# Recognizing an arginine-rich face of a Nocardia protein

How does an antibody grip a surface where arginines lie beside acidic residues? Each charge it buries gives up water and needs a partner, yet a group that attracts one neighbor may repel the next. The Immunity protein 35 domain-containing protein from Nocardia poses this problem across a site of helices, strands and loops.

Target sequence: MWSEAADLELLMDRLAAAGVAMLLRVDVERFDAGRPHWTVLLSGPALYPDNTIRVDAHGLGTGITRGLQRLREHDGDWEWLDDWV

Starting antibody Fv: VH: EVQLQESGPSLVKPSQTLSLTCSVTGDSIENEFWSWIRKFPGNKLEYMGYIDDVGSANYHPSLKSRISITRDTSKNQYYLQLNSVTTEDTATYYCASYNLDVWGAGTTVTVSS VL: DIVLTQSPATLSVTPGDSVSLSCRASQSVSEELHWYQQKSHESPRLLIKYASERESGIPSRFSGSGSGTDFTLSINSVETEDFGMYFCQQGIKLPKTFGGGTKLEIK

Co-folded model of the target and the binder:
Amino acid sequence: MWSEAADLELLMDRLAAAGVAMLLRVDVERFDAGRPHWTVLLSGPALYPDNTIRVDAHGLGTGITRGLQRLREHDGDWEWLDDWV
Amino acid sequence: EVQLQESGPSLVKPSQTLSLTCSVTGDSIENEFWSWIRKFPGNKLEYMGYIDDVGSANYHPSLKSRISITRDTSKNQYYLQLNSVTTEDTATYYCASYNLDVWGAGTTVTVSS
Amino acid sequence: DIVLTQSPATLSVTPGDSVSLSCRASQSVSEELHWYQQKSHESPRLLIKYASERESGIPSRFSGSGSGTDFTLSINSVETEDFGMYFCQQGIKLPKTFGGGTKLEIK
């Protein structure tokens, strides 16, 4: 088991409790092209009526951090994200 | 490898609908979000909006009442419609990837009688 | 809408000079500030993403710095192909917005 898996699970659970779904994927076409191939999508009721946050990055950790930084700037109680970025 | 090309009329009359097509090659449009941007005379850039990977669009608030961004995944194309144009809509229109790292060549549209 | 104010509007230089272009945001954009170059009759070209990350293929004489509201694009030893328009762009909050641009021109 990955040593970081429990931390990611905890983050995703906390996001869900705050009304934010997180989806992580690898894009094969971008990988083959040498483009940023890790996609981080944030969505859900807390972003409504706004939009999905989408970040594409070369590393998953970078992608998550950038997605959370964007979420941090949304209206709402997001100061707790400072412990994760 | 990923390439975008705008096509459509270069001249549109006031009150008509401006319709542009972006043809995407080198990637499926279902794999990313896609944008429209325009540049006015005087070098002012305006982000007009995007279409996401499931076909939903988000628009600049100032354009929301008259803009539509749609797609046809079978043609790997996405589209801009801008209704009720005036001479103030004269600009060079660009399609681009959501992250604005890949741009089309741009197409200049003049709105004039 | 987040307003990006670029200064100066025009910067006249001799090739070989080093220059700095300023972009100031009306509210924090964290590090999500990107820089583009646009030469005459071309589409915009991404130079720097996320304040300081140089895009692949961009010469090392281009560098970016800043966070929050104050950002700088630096060009060390301007070359003749560098003349044109430079735009900053924020993506932290919708709608995405651009600065008014800085024109880099030959003195």
């Amino acid at each position: 088991m990955w040593s970081e898996a429990a931390d990611l699970e905890l983050l995703m659970d906390r996001l869900a409790a705050a009304g934010v779904a997180m989806l992580l994927r690898v894009d094969v076409e971008r990988f083959d092209a040498g483009r940023p191939h890790w996609t981080v999508l944030l969505s859900g009721p807390a972003l409504y009526p706004d939009n999905t946050i989408r970040v594409d990055a070369h590393g998953l950790g970078t992608g998550i951090t950038r997605g959370l930084q964007r979420l941090r700037e949304h209206d709402g109680d997001w100061e707790w994200l400072d412990d994760w970025v | 490898e990923v390439q975008l090309q705008e096509s459509g009329p270069s001249l549109v009359k006031p009150s008509q609908t401006l319709s542009l097509t972006c043809s995407v090659t080198g990637d499926s449009i279902e794999n990313e979000f896609w944008s429209w941007i325009r540049k006015f005379p005087g070098n002012k850039l305006e982000y007009m909006g995007y279409i996401d990977d499931v076909g939903s669009a988000n628009y600049h608030p100032s354009l929301k009442s008259r803009i539509s961004i749609t797609r046809d995944t079978s043609k790997n194309q996405y589209y801009l419609q801008l209704n009720s144009v005036t001479t103030e809509d004269t600009a060079t229109y660009y399609c681009a990837s959501y992250n604005l790292d890949v741009w089309g060549a741009g197409t200049t549209v003049t709105v004039s009688s | 809408d987040i307003v990006l104010t670029q200064s100066p509007a025009t910067l006249s230089v001799t090739p070989g000079d080093s220059v700095s272009l300023s972009c100031r945001a009306s509210q924090s954009v964290s590090e999500e500030l990107h820089w583009y170059q646009q030469k005459s009759h071309e589409s915009p070209r991404l130079l720097i993403k996320y304040a300081s990350e140089r895009e692949s293929g961009i010469p090392s004489r281009f560098s970016g710095s800043g966070s929050g509201t104050d950002f700088t694009l630096s060009i060390n030893s301007v070359e003749t192909e560098d003349f044109g328009m430079y735009f900053c762009q924020q993506g932290i909050k919708l709608p995405k917005t651009f600065g008014g641009g800085t024109k880099l021109e030959i003195k």

Numbering runs sequentially along each chain. All structures and effects on binding are computed, not measured. Each candidate is built from the best design so far, called the template, and compared with it.

## 1. Light-chain position 30

The first substitution is light-chain p.Ser30Asn, in CDR-L1, where serine grazes target Gln69. It leaves the antibody an about equally good binder, by prediction. Asparagine also only brushes Gln69. Elsewhere, light-chain Ile92 gains packing against Gln69, while heavy-chain Asn31 and Asp53 lose bonds to target Arg30 and Arg25, respectively. The template is unchanged.

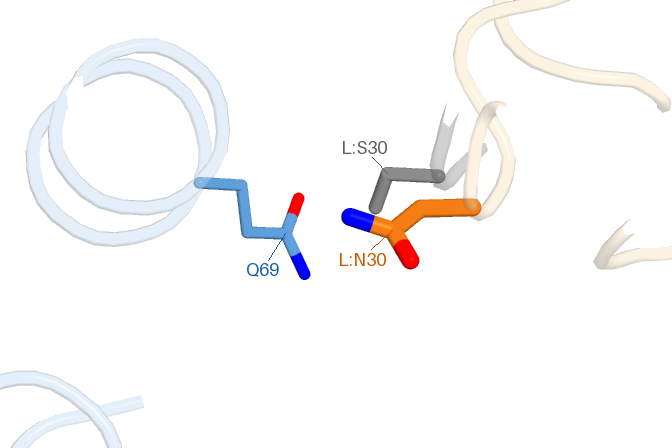
Light-chain p.Ser30Asn near Gln69, with the old side chain in gray, the new one in orange and target residues in blue. Here and below, any dashes link polar atoms that lie close in one sampled model; only those that persist from model to model count as bonds in the text.

## 2. Light-chain position 32

Light-chain p.Glu32Asp shortens a CDR-L1 side chain that forms a salt bridge with target Arg70. What it produces is tighter predicted binding. The bridge survives, light-chain Tyr50 gains a hydrogen bond to Arg70, and Ile92 packs against target Gln69, although heavy-chain Asn31 and Glu32 lose some polar contacts. The shorter acid may hold Arg70 where the tyrosine can also reach it. This candidate becomes the template.

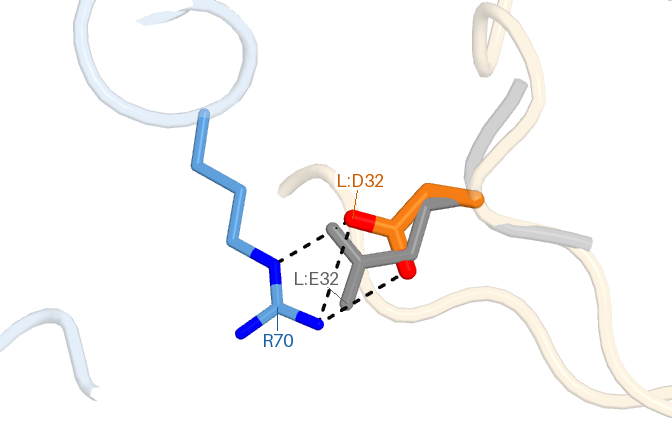
Light-chain p.Glu32Asp beside target Arg70.

## 3. Light-chain position 32

Light-chain p.Asp32Gly removes the side chain paired with target Arg70. Our calculations predict that it weakens binding greatly. No reliable bound arrangement emerges, but a plausible cause is that Arg70 loses its countercharge. Aspartate stays.

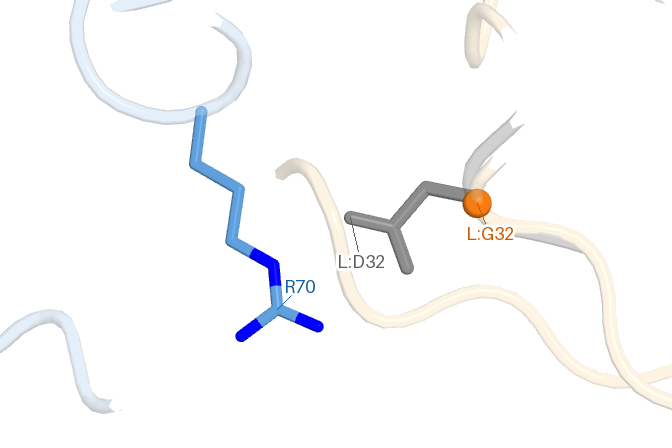
Light-chain p.Asp32Gly, laid onto the template's pose, with target Arg70.

## 4. Light-chain position 30

Light-chain p.Ser30Asn returns, now alongside Asp32, with the serine still at the fringe of target Gln69. The variant is predicted to bind about equally well. Asparagine does pack against Gln69 this time, but such a peripheral contact may barely repay the water it displaces. Serine is retained.

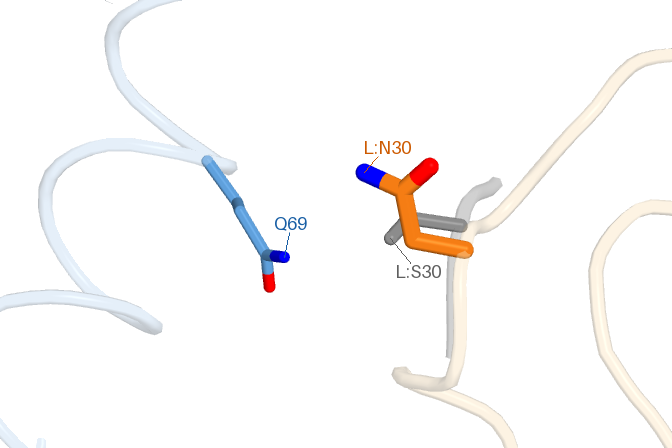
Light-chain p.Ser30Asn beside target Gln69.

## 5. Light-chain position 32

Light-chain p.Asp32Val puts a branched hydrocarbon in place of the acid that bridges to target Arg70. Carrying it, the modelled complex appears far less stable than the template's, and its geometry is uncertain. Valine offers bulk but, like glycine, presumably fails to satisfy the arginine's charge. The template stands.

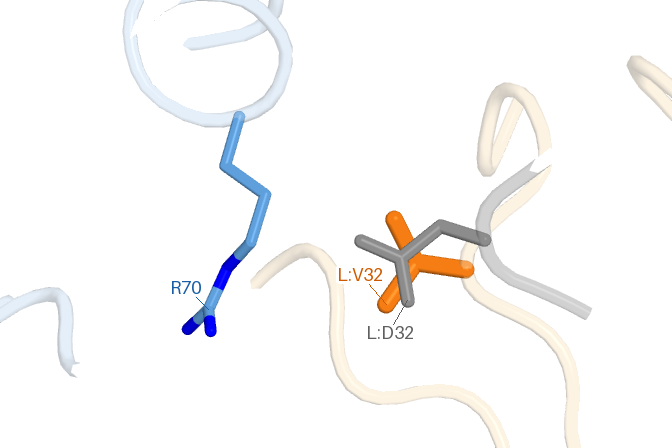
Light-chain p.Asp32Val with target Arg70.

## 6. Light-chain position 50

Light-chain p.Tyr50Arg replaces a CDR-L2 ring that lies against target Arg66 and hydrogen-bonds to Arg70. If it is made, the antibody is expected to bind much worse. The prediction settles on no convincing pose. Losing the ring and placing a positive charge near two arginines could both contribute. Tyrosine stays.

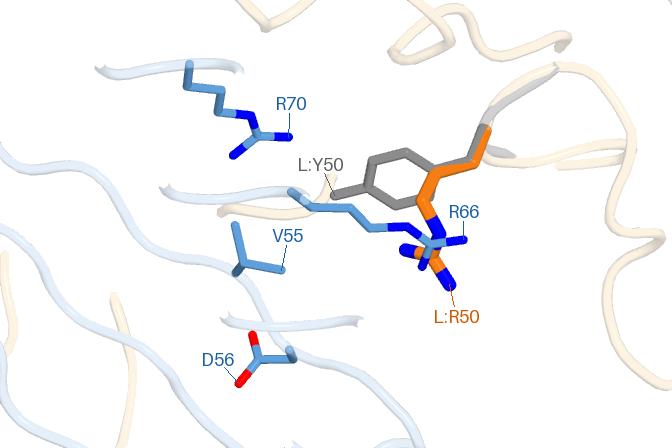
Light-chain p.Tyr50Arg, laid onto the template's pose, with target Val55, Asp56, Arg66 and Arg70.

## 7. Heavy-chain position 27

Heavy-chain p.Asp27Trp alters a CDR-H1 acid that sits near the like charge of target Glu29. It leaves the antibody a stronger predicted binder. Tryptophan packs against Glu29 and target Arg35, and the backbone of heavy-chain Ser28 gains a hydrogen bond to Glu29. Relief of repulsion and the broad indole surface probably both help, even though heavy-chain Glu32 now approaches the target's own Asp27. Tryptophan is carried forward.

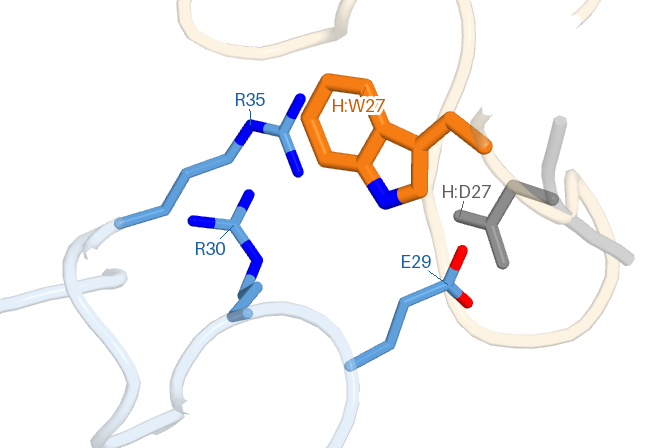
Heavy-chain p.Asp27Trp with target Glu29, Arg30 and Arg35.

## 8. Heavy-chain position 52

Heavy-chain p.Asp52Asn neutralizes a CDR-H2 residue that has no consistent contact with the target. The result is essentially unaltered predicted binding. Asparagine finds no partner either, which suggests that this charge is too remote to matter much. The template is kept.

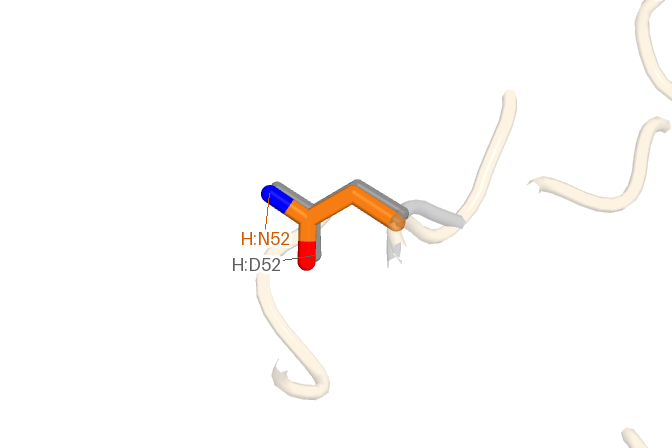
Heavy-chain p.Asp52Asn, with no target residue close enough to be drawn.

## 9. Light-chain position 50

Light-chain p.Tyr50Asn substitutes a small amide for the ring that engages target Arg66 and Arg70. It is computed to weaken binding greatly. Asparagine still meets Arg66, but the hydrogen bond to Arg70 disappears, as does one from the light-chain Gly91 backbone. The heavy chain also loses contacts, while light-chain Lys93 gains some with target Glu73 and His74. Since both arginine and asparagine fare poorly, tyrosine's ring and far-reaching hydroxyl seem to be what suits this spot. It is retained.

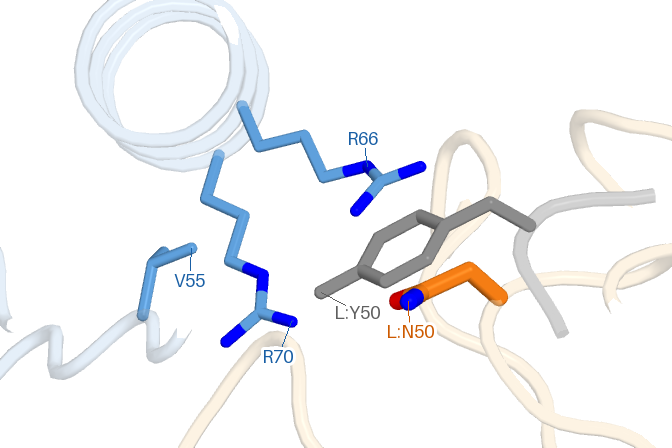
Light-chain p.Tyr50Asn with target Val55, Arg66 and Arg70.

## 10. Heavy-chain positions 50 and 99

This candidate combines heavy-chain p.Tyr50Arg in CDR-H2 with heavy-chain p.Asn99Asp in CDR-H3. The tyrosine skims target Asn51 and Thr52, and the asparagine hydrogen-bonds to target Asp56. The double variant is predicted to bind better.

Arginine hydrogen-bonds to the backbone of target Asp50 and Thr52, as befits a long donor that can reach exposed carbonyls. Asp99, however, trades a hydrogen bond for a like charge near Asp56, and light-chain Leu94 loses its packing against Asn51. The arginine's contacts look favorable and the aspartate's do not, but neither substitution is tested alone, so credit cannot be assigned. Both enter the template.

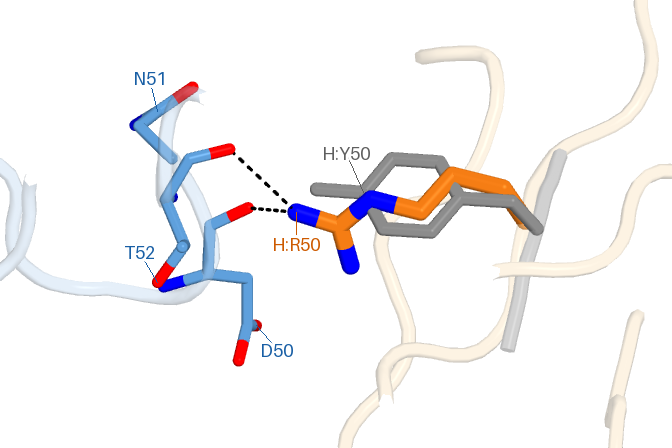
Heavy-chain p.Tyr50Arg with target Asp50, Asn51 and Thr52.

## 11. Light-chain position 30

Light-chain p.Ser30Val makes the residue bordering target Gln69 nonpolar. With it, the modelled complex appears about as stable as the template's. Valine makes only glancing contact, so this edge position seems indifferent to modest changes in size and polarity. Serine remains.

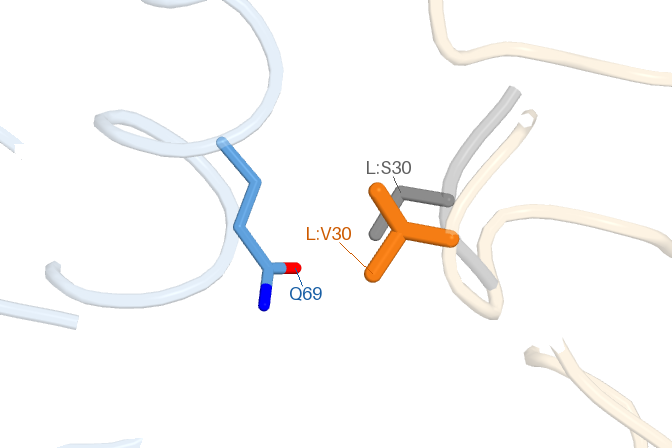
Light-chain p.Ser30Val near target Gln69.

## 12. Heavy-chain positions 32 and 57

Heavy-chain p.Glu32Asn in CDR-H1 accompanies heavy-chain p.Ala57His in CDR-H2. The glutamate forms salt bridges with target Arg30 and Arg54 while lying near the target's acidic Asp27 and Asp56; the alanine just reaches target Asp50. If both substitutions are made, the antibody is expected to bind worse.

Asparagine hydrogen-bonds to the same arginines, and histidine hardly engages Asp50. Heavy-chain Trp27 gains packing against Arg30, and heavy-chain Asp101 a salt bridge with target Arg35. The lost ionic pairs may outweigh the relieved repulsion, though histidine could share the cost. Neither substitution is kept.

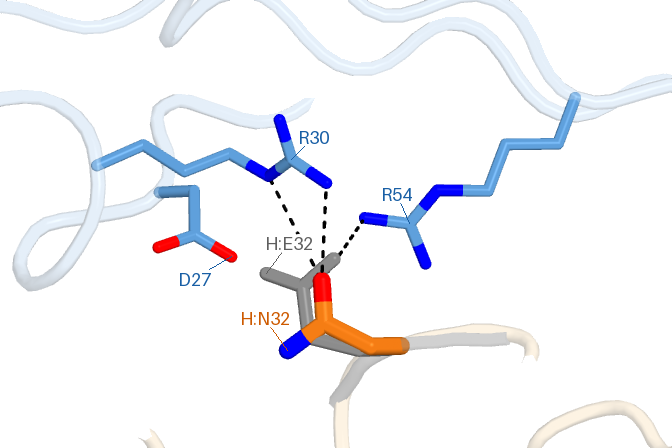
Heavy-chain p.Glu32Asn with target Asp27, Arg30 and Arg54.

## 13. Light-chain position 32

Light-chain p.Asp32Leu exchanges the salt-bridge partner of target Arg70 for a hydrocarbon of similar shape. It leaves the antibody a far weaker predicted binder. Leucine packs against Arg70 and heavy-chain Tyr98 gains a hydrogen bond to it, but both the bridge and the bond from light-chain Tyr50 vanish. Together with glycine and valine, this suggests that filling the space cannot replace the charge. Aspartate is kept.

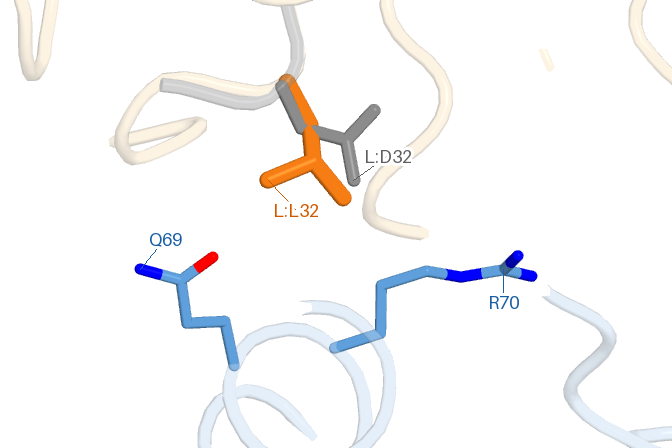
Light-chain p.Asp32Leu with target Gln69 and Arg70.

## 14. Heavy-chain position 53 and light-chain position 92

Heavy-chain p.Asp53Gln in CDR-H2 is paired with light-chain p.Ile92Tyr in CDR-L3. The aspartate bridges to target Arg25, and the isoleucine rests on target Gln69, Arg70 and Glu73. What the pair produces is much weaker predicted binding.

Glutamine loses the bridge and merely brushes target Leu41. Tyrosine packs against Gln69 and Glu73, hydrogen-bonding to the backbone of the first and to the second, but no longer covers Arg70. Either lost arginine contact could explain the decline. The template stands.

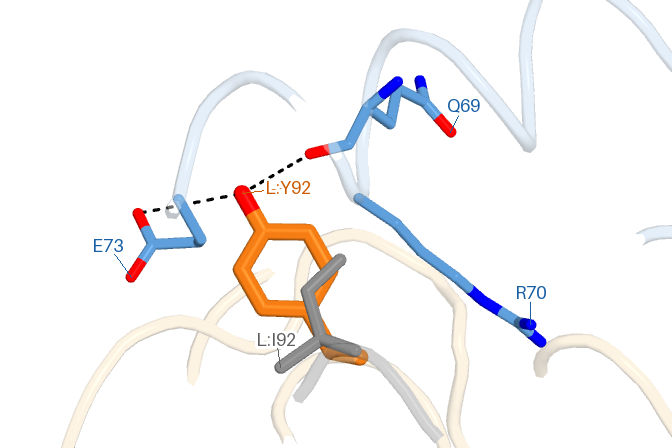
Light-chain p.Ile92Tyr with target Gln69, Arg70 and Glu73.

## 15. Heavy-chain position 26 and light-chain position 53

Heavy-chain p.Gly26Phe in CDR-H1 comes with light-chain p.Glu53Lys in CDR-L2. The glycine grazes target Glu29, and the glutamate forms a salt bridge with target Arg66. The calculations predict that the pair weakens binding greatly.

Phenylalanine finds no lasting contact, and lysine scarcely meets Arg66. The heavy-chain Ser28 bond to Glu29 and the Asp53 bridge to target Arg25 also disappear. Charge reversal beside Arg66 is a plausible cause, but replacing a flexible glycine could also distort CDR-H1. Neither substitution is adopted.

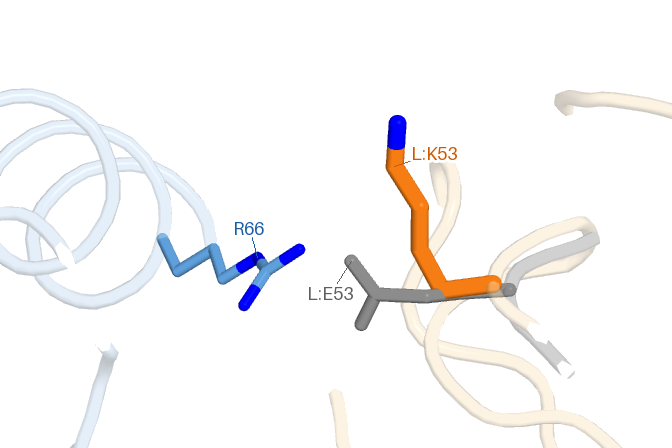
Light-chain p.Glu53Lys beside target Arg66.

## What the target asks of a binder

The best design overall is candidate 10, carrying light-chain p.Glu32Asp and heavy-chain p.Asp27Trp, p.Tyr50Arg and p.Asn99Asp. It is predicted to bind far better than the starting antibody, with a confidently modelled interface.

Final sequence: VH: EVQLQESGPSLVKPSQTLSLTCSVTGWSIENEFWSWIRKFPGNKLEYMGRIDDVGSANYHPSLKSRISITRDTSKNQYYLQLNSVTTEDTATYYCASYDLDVWGAGTTVTVSS VL: DIVLTQSPATLSVTPGDSVSLSCRASQSVSEDLHWYQQKSHESPRLLIKYASERESGIPSRFSGSGSGTDFTLSINSVETEDFGMYFCQQGIKLPKTFGGGTKLEIK

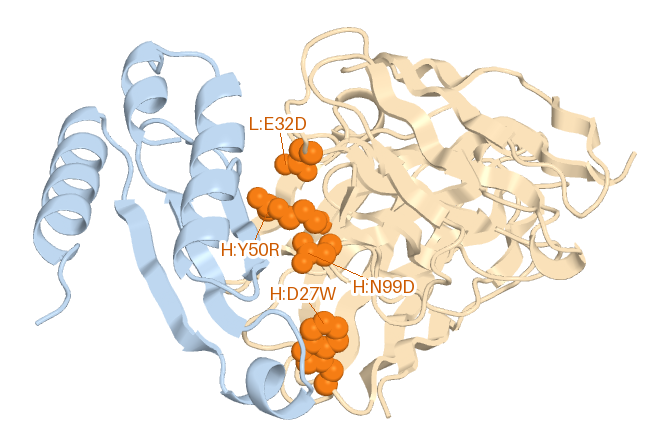
The final complex, with the target in pale blue, the antibody in pale orange and side chains that differ from the start as orange spheres.

The predictions favor, above all, a well-partnered target Arg70: a short acid at light-chain 32 and tyrosine at light-chain 50, with light-chain Ile92 packed alongside. They also favor a large aromatic over an acid at heavy-chain 27, against target Glu29 and Arg35. Heavy-chain Arg50, bonded to the target backbone, is supported only jointly with Asp99.

Acids at heavy-chain 32, heavy-chain 53 and light-chain 53 pair with target arginines and appear worth keeping, although each is replaced only in a double variant. Heavy-chain Phe33 and Tyr98 pack against target Arg54 but remain untested. Light-chain 30 and heavy-chain 52 tolerate the modest substitutions tried.

The predictions argue against uncharged residues at light-chain 32, against a cation or small amide at light-chain 50, and against giving up an arginine's salt bridge for neutral contacts.